# A minibinder at the edge of an enzyme's β-sheet

The starting design is an 89-residue minibinder that lays a strand and adjoining helices against bacterial 2-C-methyl-D-erythritol 2,4-cyclodiphosphate synthase. All structures and outcomes described here are model predictions rather than experimental findings.

Target sequence: MRIGLGFDVHPLVEGRELILGGIKVPYERGLDGHSDADVLLHALVDALLGAAALGDIGQYFPPQDPQWLGISSLVLLKEVWDKVSRLGYRVGNVDAVLVAERPRLAPYLPAMRENIARVLEVGLEQVGLKATTTEGLGFTGRGEGIAAFVTVLLFLDKEIPRDL

Starting design: WFNIFVPLDPEKLTRKDLLAIDKETGEVLSVFLAELGAAMDKYGINAREDYYLIEYGPPRTERQKRFYAEYLALVEKLRKAVEQVVASH

Computed backbone of the complex, before any changes:
């Protein structure tokens, strides 16, 4: 049984779409970064790689590699899940937090959870997702960027705990 | 971005232990976010020119190199704090 933790931050900029958890969120700014800059899915990819001791997202999807330009981060997540699951791992749960002052994310969280649960082959009840602010404090509170924290619990198929 | 790996012993941990580890890890992450923000302000790291350091690295200017060194130290501090959360259960 393994715990993995991923963290990512992307700046908010004009002229980009805001993609979070594979969902286009209406807003006047979007996240800057490689791929579609989906900060939630990047943090989830890193959490999975960390839990499986497979390195980090930059080792598999280097930002200077043009083949990843503009790609959906759901594709990155699926590729990483294929690697992790081939080693015999299954997801116990995901606990994720989006830290954003604006826009209001609550209406979009259920669809993000559905995308994550589908790719990871788990039920919706195994994917916790919260949104919070820093109440005007720091770079997130100033609306300069969005942060994501993701914790995952991985089991090997033969390590199913009786008391979980 | 970064990741952390912490092994767990399923024979020693209950459901209550896992829930407590999850909550305490969240508290440690909140401290890390505050410390990261303070380090960004200290070195004048801004969203348009420098923020990619957290995502991509490597730093190029002296200001960016100093920030990045402190950032890596914060990541190591976070790793040890999460390991201590697990070890306390």
């Amino acid at each position: 049984m393994r715990i993995g933790l991923g963290f990512d931050v992307h700046p908010l900029v004009e002229g980009r779409e805001l993609i979070l958890g594979g969902i286009k969120v209406p807003y006047e700014r979007g996240l800057d970064g490689h791929s579609d800059a989906d900060v939630l899915l990047h943090a989830l990819v890193d959490a999975l790689l960390g839990a499986a001791a497979l390195g980090d997202i930059g080792q598999y999807f280097p930002p200077q590699d043009p083949q990843w330009l503009g790609i959906s981060s759901l594709v990155l997540l699926k590729e990483v899940w294929d690697k992790v699951s081939r080693l015999g791992y299954r997801v116990g749960n995901v606990d994720a937090v989006l830290v954003a002052e604006r826009p209001r994310l609550a209406p979009y969280l259920p669809a993000m959870r559905e995308n994550i649960a589908r790719v990871l082959e788990v039920g919706l009840e195994q994917v916790g997702l919260k949104a919070t602010t820093t109440e005007g404090l720091g770079f997130t509170g100033r609306g300069e960027g969005i942060a994501a924290f993701v914790t995952v619990l991985l089991f090997l198929d033969k390590e199913i705990p009786r008391d979980l | 971005w970064f990741n952390i790996f912490v092994p767990l012993d399923p024979e020693k941990l209950t459901r209550k232990d896992l829930l407590a580890i999850d909550k305490e890890t969240g508290e440690v992450l909140s401290v890390f976010l505050a410390e990261l923000g303070a380090a960004m302000d200290k070195y004048g790291i801004n969203a348009r020119e420098d923020y990619y350091l957290i995502e991509y690295g490597p730093p190029r200017t002296e200001r960016q190199k100093r920030f990045y060194a402190e950032y890596l130290a914060l990541v190591e501090k976070l790793r040890k704090a999460v390991e201590q959360v697990v070890a306390s259960h």

The binder's N-terminal segment pairs antiparallel with the target's first strand, making backbone hydrogen bonds to target Met1, Ile3, Leu5 and Phe7. Its first helix crosses the face of the target's sheet, and its second reaches target Val9 and Pro11. Each mutant is compared with the reference, the best design so far, which is initially the starting design. All changes are in the binder.

## 1. Asp41Trp

Binder Asp41, in the first helix, forms a salt bridge with target Arg142. Replacing it with tryptophan is predicted to diminish binding, and the change is dropped. The mutant cannot be placed reliably, so its contacts are unknown, although losing the charge pair is a plausible cost.

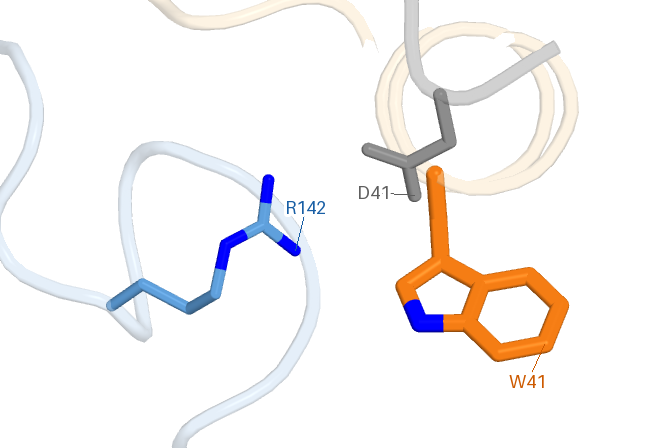
Asp41Trp beside target Arg142, with the old side chain in gray, the new one in orange and the target in blue. The close-ups each come from a single predicted structure, whose polar contacts are dashed; the text follows the consensus of the predictions, so the two can differ.

## 2. Leu29Ile

Midway along the first helix, binder Leu29 rests against target Leu5 and Phe149. Isoleucine is predicted to leave binding about the same, so leucine stays. The isomer meets the same partners, which suggests that this hydrophobic patch accepts either branching pattern.

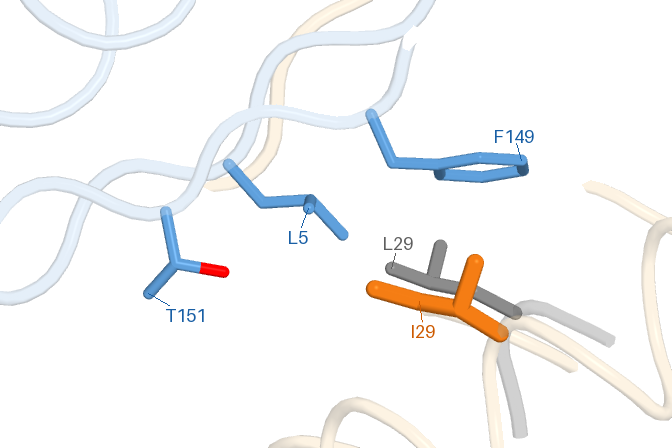
Leu29Ile with target Leu5, Phe149 and Thr151.

## 3. Phe5Gly

Phe5 projects from the binder's strand toward target Arg2, Gly50 and Ala51. The glycine mutant is expected to bind about as well as the reference and is not adopted. Glycine only grazes this surface, so the ring apparently brings little net benefit.

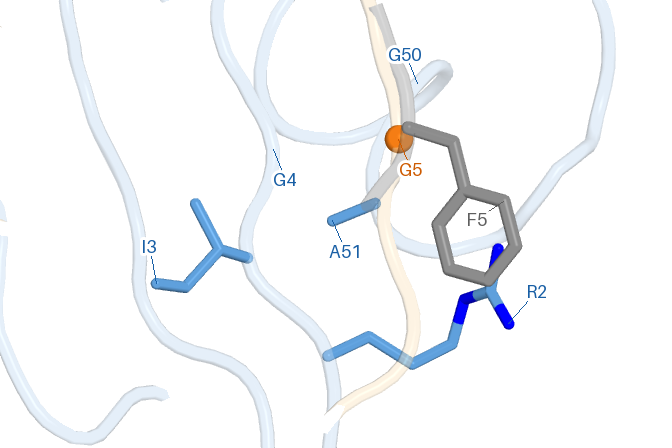
Phe5Gly near target Arg2, Gly50 and Ala51.

## 4. Trp1Ala + Asp41Glu

Binder Trp1 touches target Asp8, Asp46 and the stretch from Asp56 to Gly58, while binder Asp41 pairs with target Arg142. Together the changes make little difference to predicted binding, and neither is kept. Alanine retains only the contact with target Asp8, and glutamate preserves the salt bridge. The indole seems dispensable, and either acid can reach the arginine.

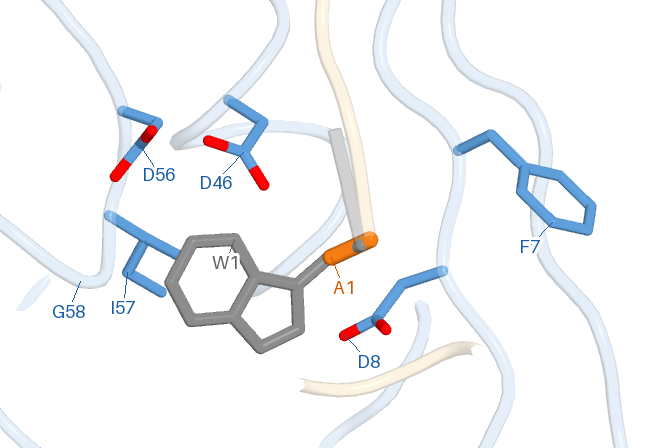
Trp1Ala with target Asp8, Asp46, Asp56 and Ile57.

## 5. Asn3His + Leu8Ile

In the binder's strand, Asn3 hydrogen-bonds to the backbone of target Asp46 and Gly55. Binder Leu8, in the following loop, lies against target Met1 and Ile3. This mutant is expected to be a comparable binder, and the reference stands. Histidine keeps the bond to target Gly55, loses that to Asp46 and adds contact with Asp56, perhaps an even exchange. Isoleucine reproduces leucine's contacts.

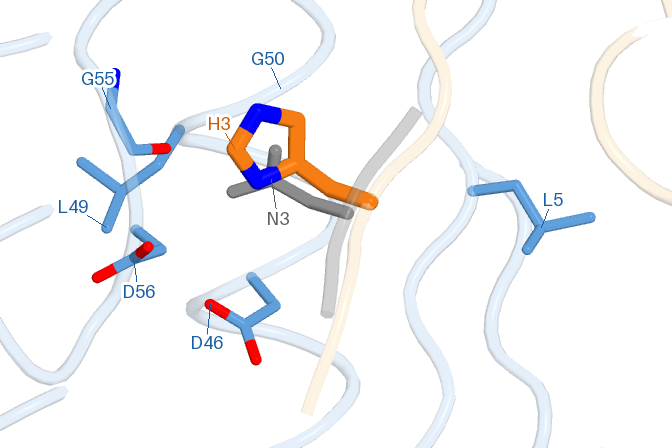
Asn3His among target Asp46, Gly50, Gly55 and Asp56.

## 6. Leu8Ala

Besides touching target Met1 and Ile3, binder Leu8 shares a backbone hydrogen bond with that methionine. Shortening it to alanine leaves predicted binding essentially unchanged, and leucine is retained. Alanine makes only faint contact, but binder Trp1 gains backbone bonds to target Phe7 and Asp8, so one end of the strand may compensate for the other.

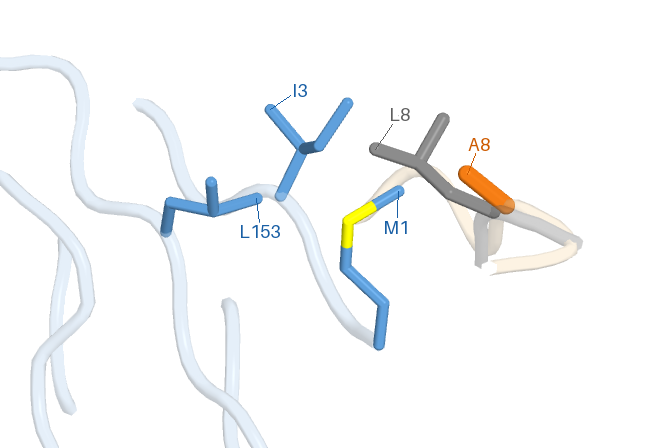
Leu8Ala with target Met1, Ile3 and Leu153.

## 7. Asp22Gln

Asp22, in the binder's first helix, sits close to another negative charge, target Asp95. Glutamine is predicted to boost binding, and this mutant becomes the reference.

The new amide hydrogen-bonds to both backbone and side chain of target Asn93 and Thr151, and the residue fits against target Asp95 and Leu153. The gain probably combines relief of charge repulsion with the reach of a longer side chain that can both donate and accept hydrogen bonds.

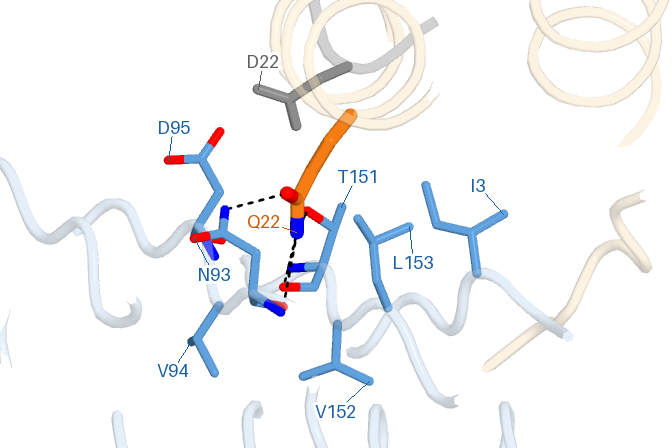
Asp22Gln with target Asn93, Asp95, Thr151 and Leu153.

## 8. Phe5Gly

In the reference carrying Gln22, binder Phe5 contacts target Arg2, Gly50 and Ala53. Here the glycine mutant is expected to be a stronger binder, and it is carried forward. Glycine again makes scant contact, while binder Thr14 now meets target Asp163. Removing the ring may let the strand settle, but the contacts do not clearly explain why the same change is neutral in mutant 3.

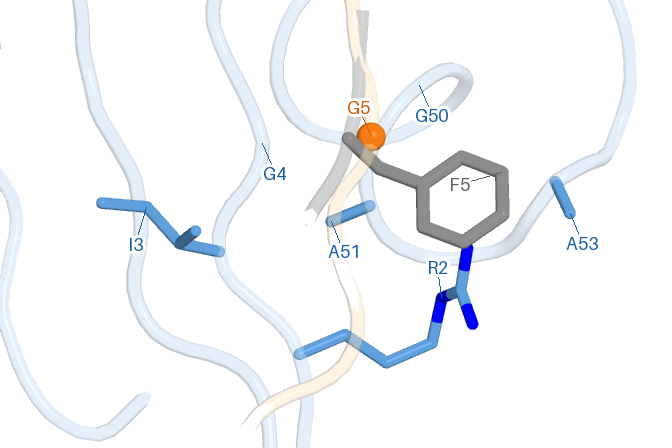
Phe5Gly beside target Arg2, Gly50, Ala51 and Ala53.

## 9. Trp1Gly + Gly26Leu

Binder Trp1 now lies along target Phe7, Asp8 and Val9, and Gly26, in the binder's first helix, hardly reaches target Phe149. The pair of changes is predicted to boost binding, and both enter the reference.

Binder Gly1 keeps only a backbone hydrogen bond to target Asp8, whereas the leucine spreads over target Asp95, Val97, Phe149 and Thr151. Filling that space with a hydrophobic, helix-favoring residue is a reasonable explanation, but neither change is tested alone.

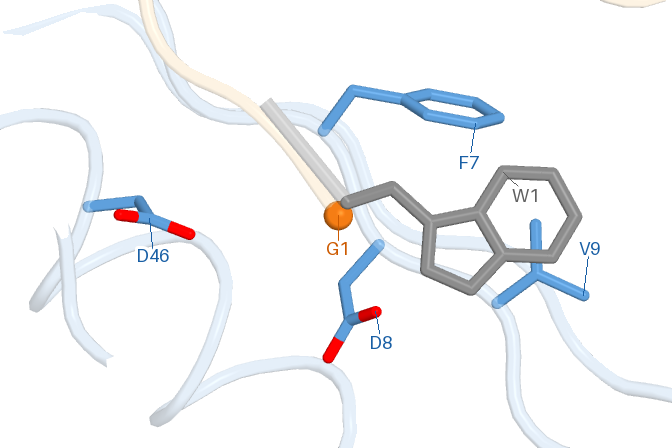
Trp1Gly with target Phe7, Asp8, Val9 and Asp46.

## 10. Leu29Ala

One helical turn from the new leucine, binder Leu29 touches target Leu5, Phe7 and Phe149. With alanine there, the design is expected to be a stronger binder, and it takes over as the reference. Only the contact with target Phe149 survives, so added contact cannot explain the result. With binder Leu26 nearby, a smaller residue may let the helix sit more comfortably.

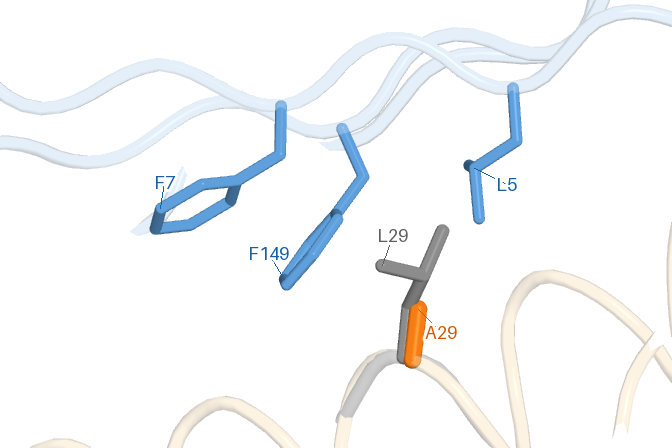
Leu29Ala against target Leu5, Phe7 and Phe149.

## 11. Asn3Phe

Binder Asn3 hydrogen-bonds to the side chain of target Asp46 and the backbone of target Asp46 and Gly55. Phenylalanine is predicted to diminish binding, so asparagine remains. The ring touches target Asp46, Gly50 and Gly55 but cannot replace those bonds. Since histidine keeps a hydrogen bond and is tolerated in mutant 5, polarity probably matters more than size here.

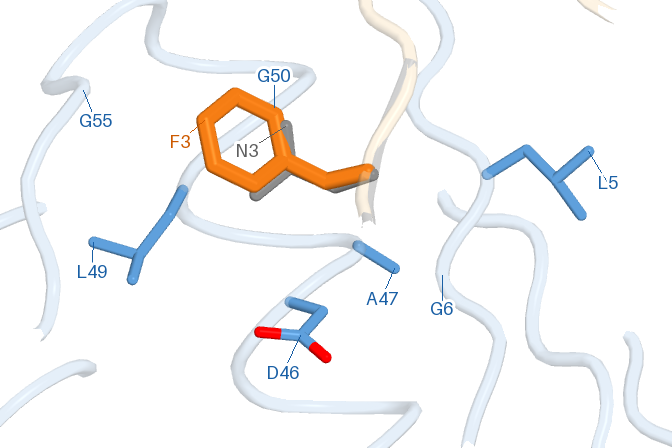
Asn3Phe among target Asp46, Gly50 and Gly55.

## 12. Gly37Ser

Gly37, late in the binder's first helix, just brushes target Phe139. Serine has no appreciable effect on predicted binding, and the reference is unchanged. It makes fuller contact with the ring, but a small polar group presumably gains little from an aromatic surface.

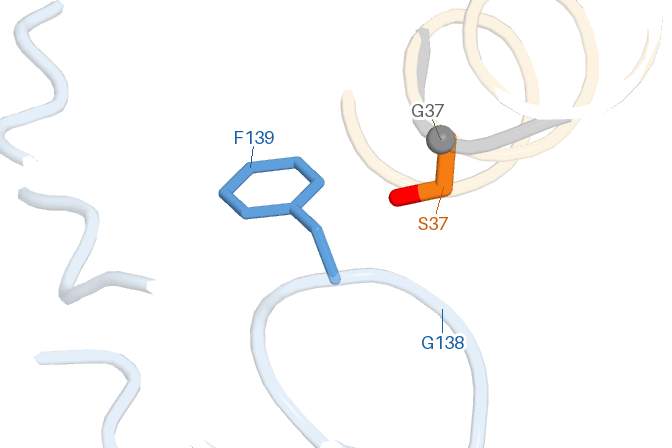
Gly37Ser beside target Gly138 and Phe139.

## 13. Gly5Tyr + Ala29Val

Binder Gly5 skims the target's first strand and the helix at Gly50, and binder Ala29 touches target Phe149. Enlarging both is expected to give a far weaker binder, and the mutant is set aside.

Tyrosine meets target Gly50 and Ala53, valine reaches target Leu5 as well as Phe149, and binder Leu33 loses contact with target Ala147. The added bulk may disturb the seating of strand and helix, consistent with mutants 8 and 10, although the cost cannot be divided between the changes.

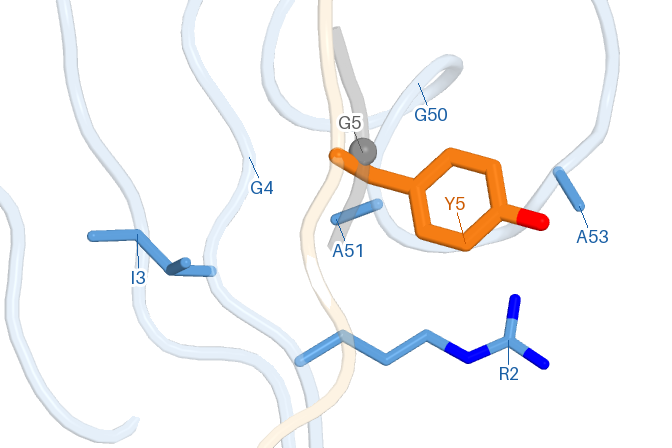
Gly5Tyr near target Arg2, Gly50 and Ala53.

## 14. Gly37Ser + Asp50Phe

Binder Gly37 lies at the fringe of target Phe139, and Asp50, in the binder's second helix, has no consistent target partner. This combination is predicted to boost binding, and both changes are kept.

Phenylalanine settles against target Val9, while serine only skirts target Gly138 and Phe139. Binder Ala47 also gains contact with target Phe139 and Glu144, including a backbone hydrogen bond to the latter. Because serine alone is neutral on the same reference, the gain probably comes from Asp50Phe, which gives the valine a nonpolar partner.

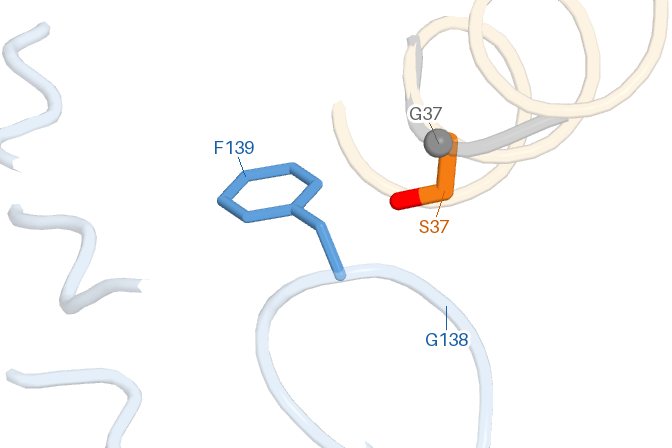
Gly37Ser in the double mutant, with target Gly138 and Phe139.

## 15. Pro7Asp + Phe50Tyr

Pro7 ends the binder's strand in light contact with target Met1 and Arg2, and binder Phe50 covers target Val9. The mutant is expected to be neither stronger nor weaker as a binder, and it is not retained. Aspartate forms a salt bridge with target Arg2, and tyrosine keeps the valine contact. The cost of stripping water from the charges may offset their attraction.

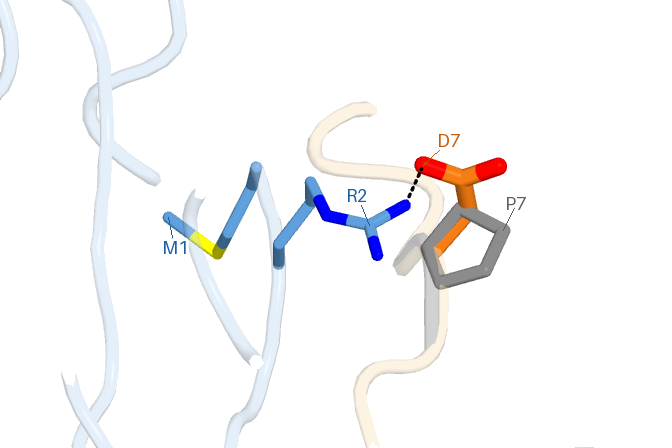
Pro7Asp with target Met1 and Arg2.

## 16. Gln22Tyr + Tyr51Leu

Binder Gln22 hydrogen-bonds to target Asn93 and Thr151, while Tyr51, in the binder's second helix, touches target His10, Pro11 and Gly33. Changing both is predicted to diminish binding, so the reference holds.

The new tyrosine lies against target Ile3, Asn93 and Leu153 without glutamine's hydrogen bonds, and leucine reaches only target Pro11. Binder Ala47 also loses its contact with target Phe139 and its bond to Glu144. Any of these losses could contribute.

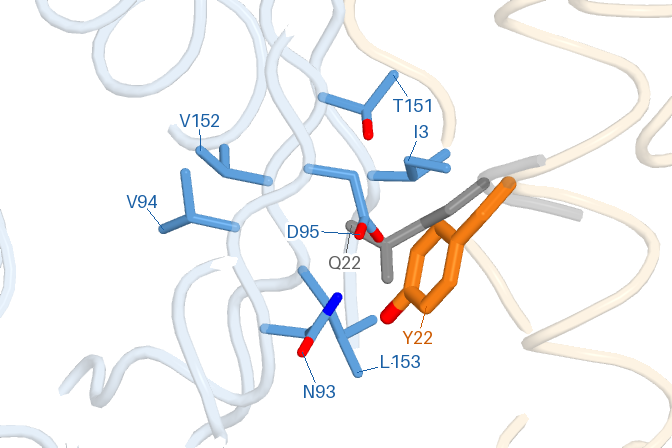
Gln22Tyr with target Ile3, Asn93, Thr151 and Leu153.

## The final design

The best design overall is mutant 14, which carries Trp1Gly + Phe5Gly + Asp22Gln + Gly26Leu + Leu29Ala + Gly37Ser + Asp50Phe. It is expected to be a far stronger binder than the starting design, and its interface is modelled with confidence.

Final sequence: GFNIGVPLDPEKLTRKDLLAIQKETLEVASVFLAELSAAMDKYGINAREFYYLIEYGPPRTERQKRFYAEYLALVEKLRKAVEQVVASH

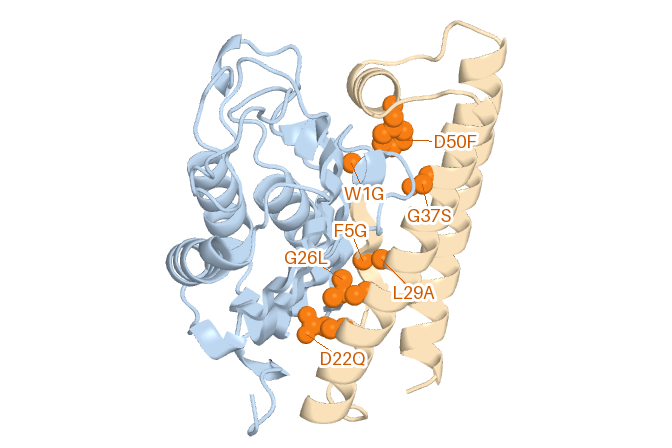
The final complex, with the target in pale blue, the binder in pale orange and side chains that differ from the start as orange spheres.

## What this target wants from a binder

The predictions favor a strand that pairs with the target's backbone from Met1 to Phe7, with binder Phe2 and Ile4 covering target Phe7 and Leu5. Binder position 3 suits a hydrogen-bond donor such as asparagine, position 5 does best as glycine once Gln22 is present, and position 1 needs no large side chain.

Along the binder's first helix, they favor a neutral amide at 22 for target Asn93 and Thr151, followed by a hydrophobic face of Leu26, Phe32, Leu33 and Leu36 over the sheet around target Phe7 and Phe149. Alanine suits binder position 29 when leucine occupies 26, and an acid at 41 complements target Arg142. In the second helix, an aromatic ring at 50 is favored against target Val9, and binder Tyr51 is worth keeping beside target Pro11, though its contribution is not isolated.

The same predictions argue against an acid facing target Asp95, aromatic replacements that remove the polar bonds at binder positions 3, 22 or 41, and added bulk at 5 and 29 together.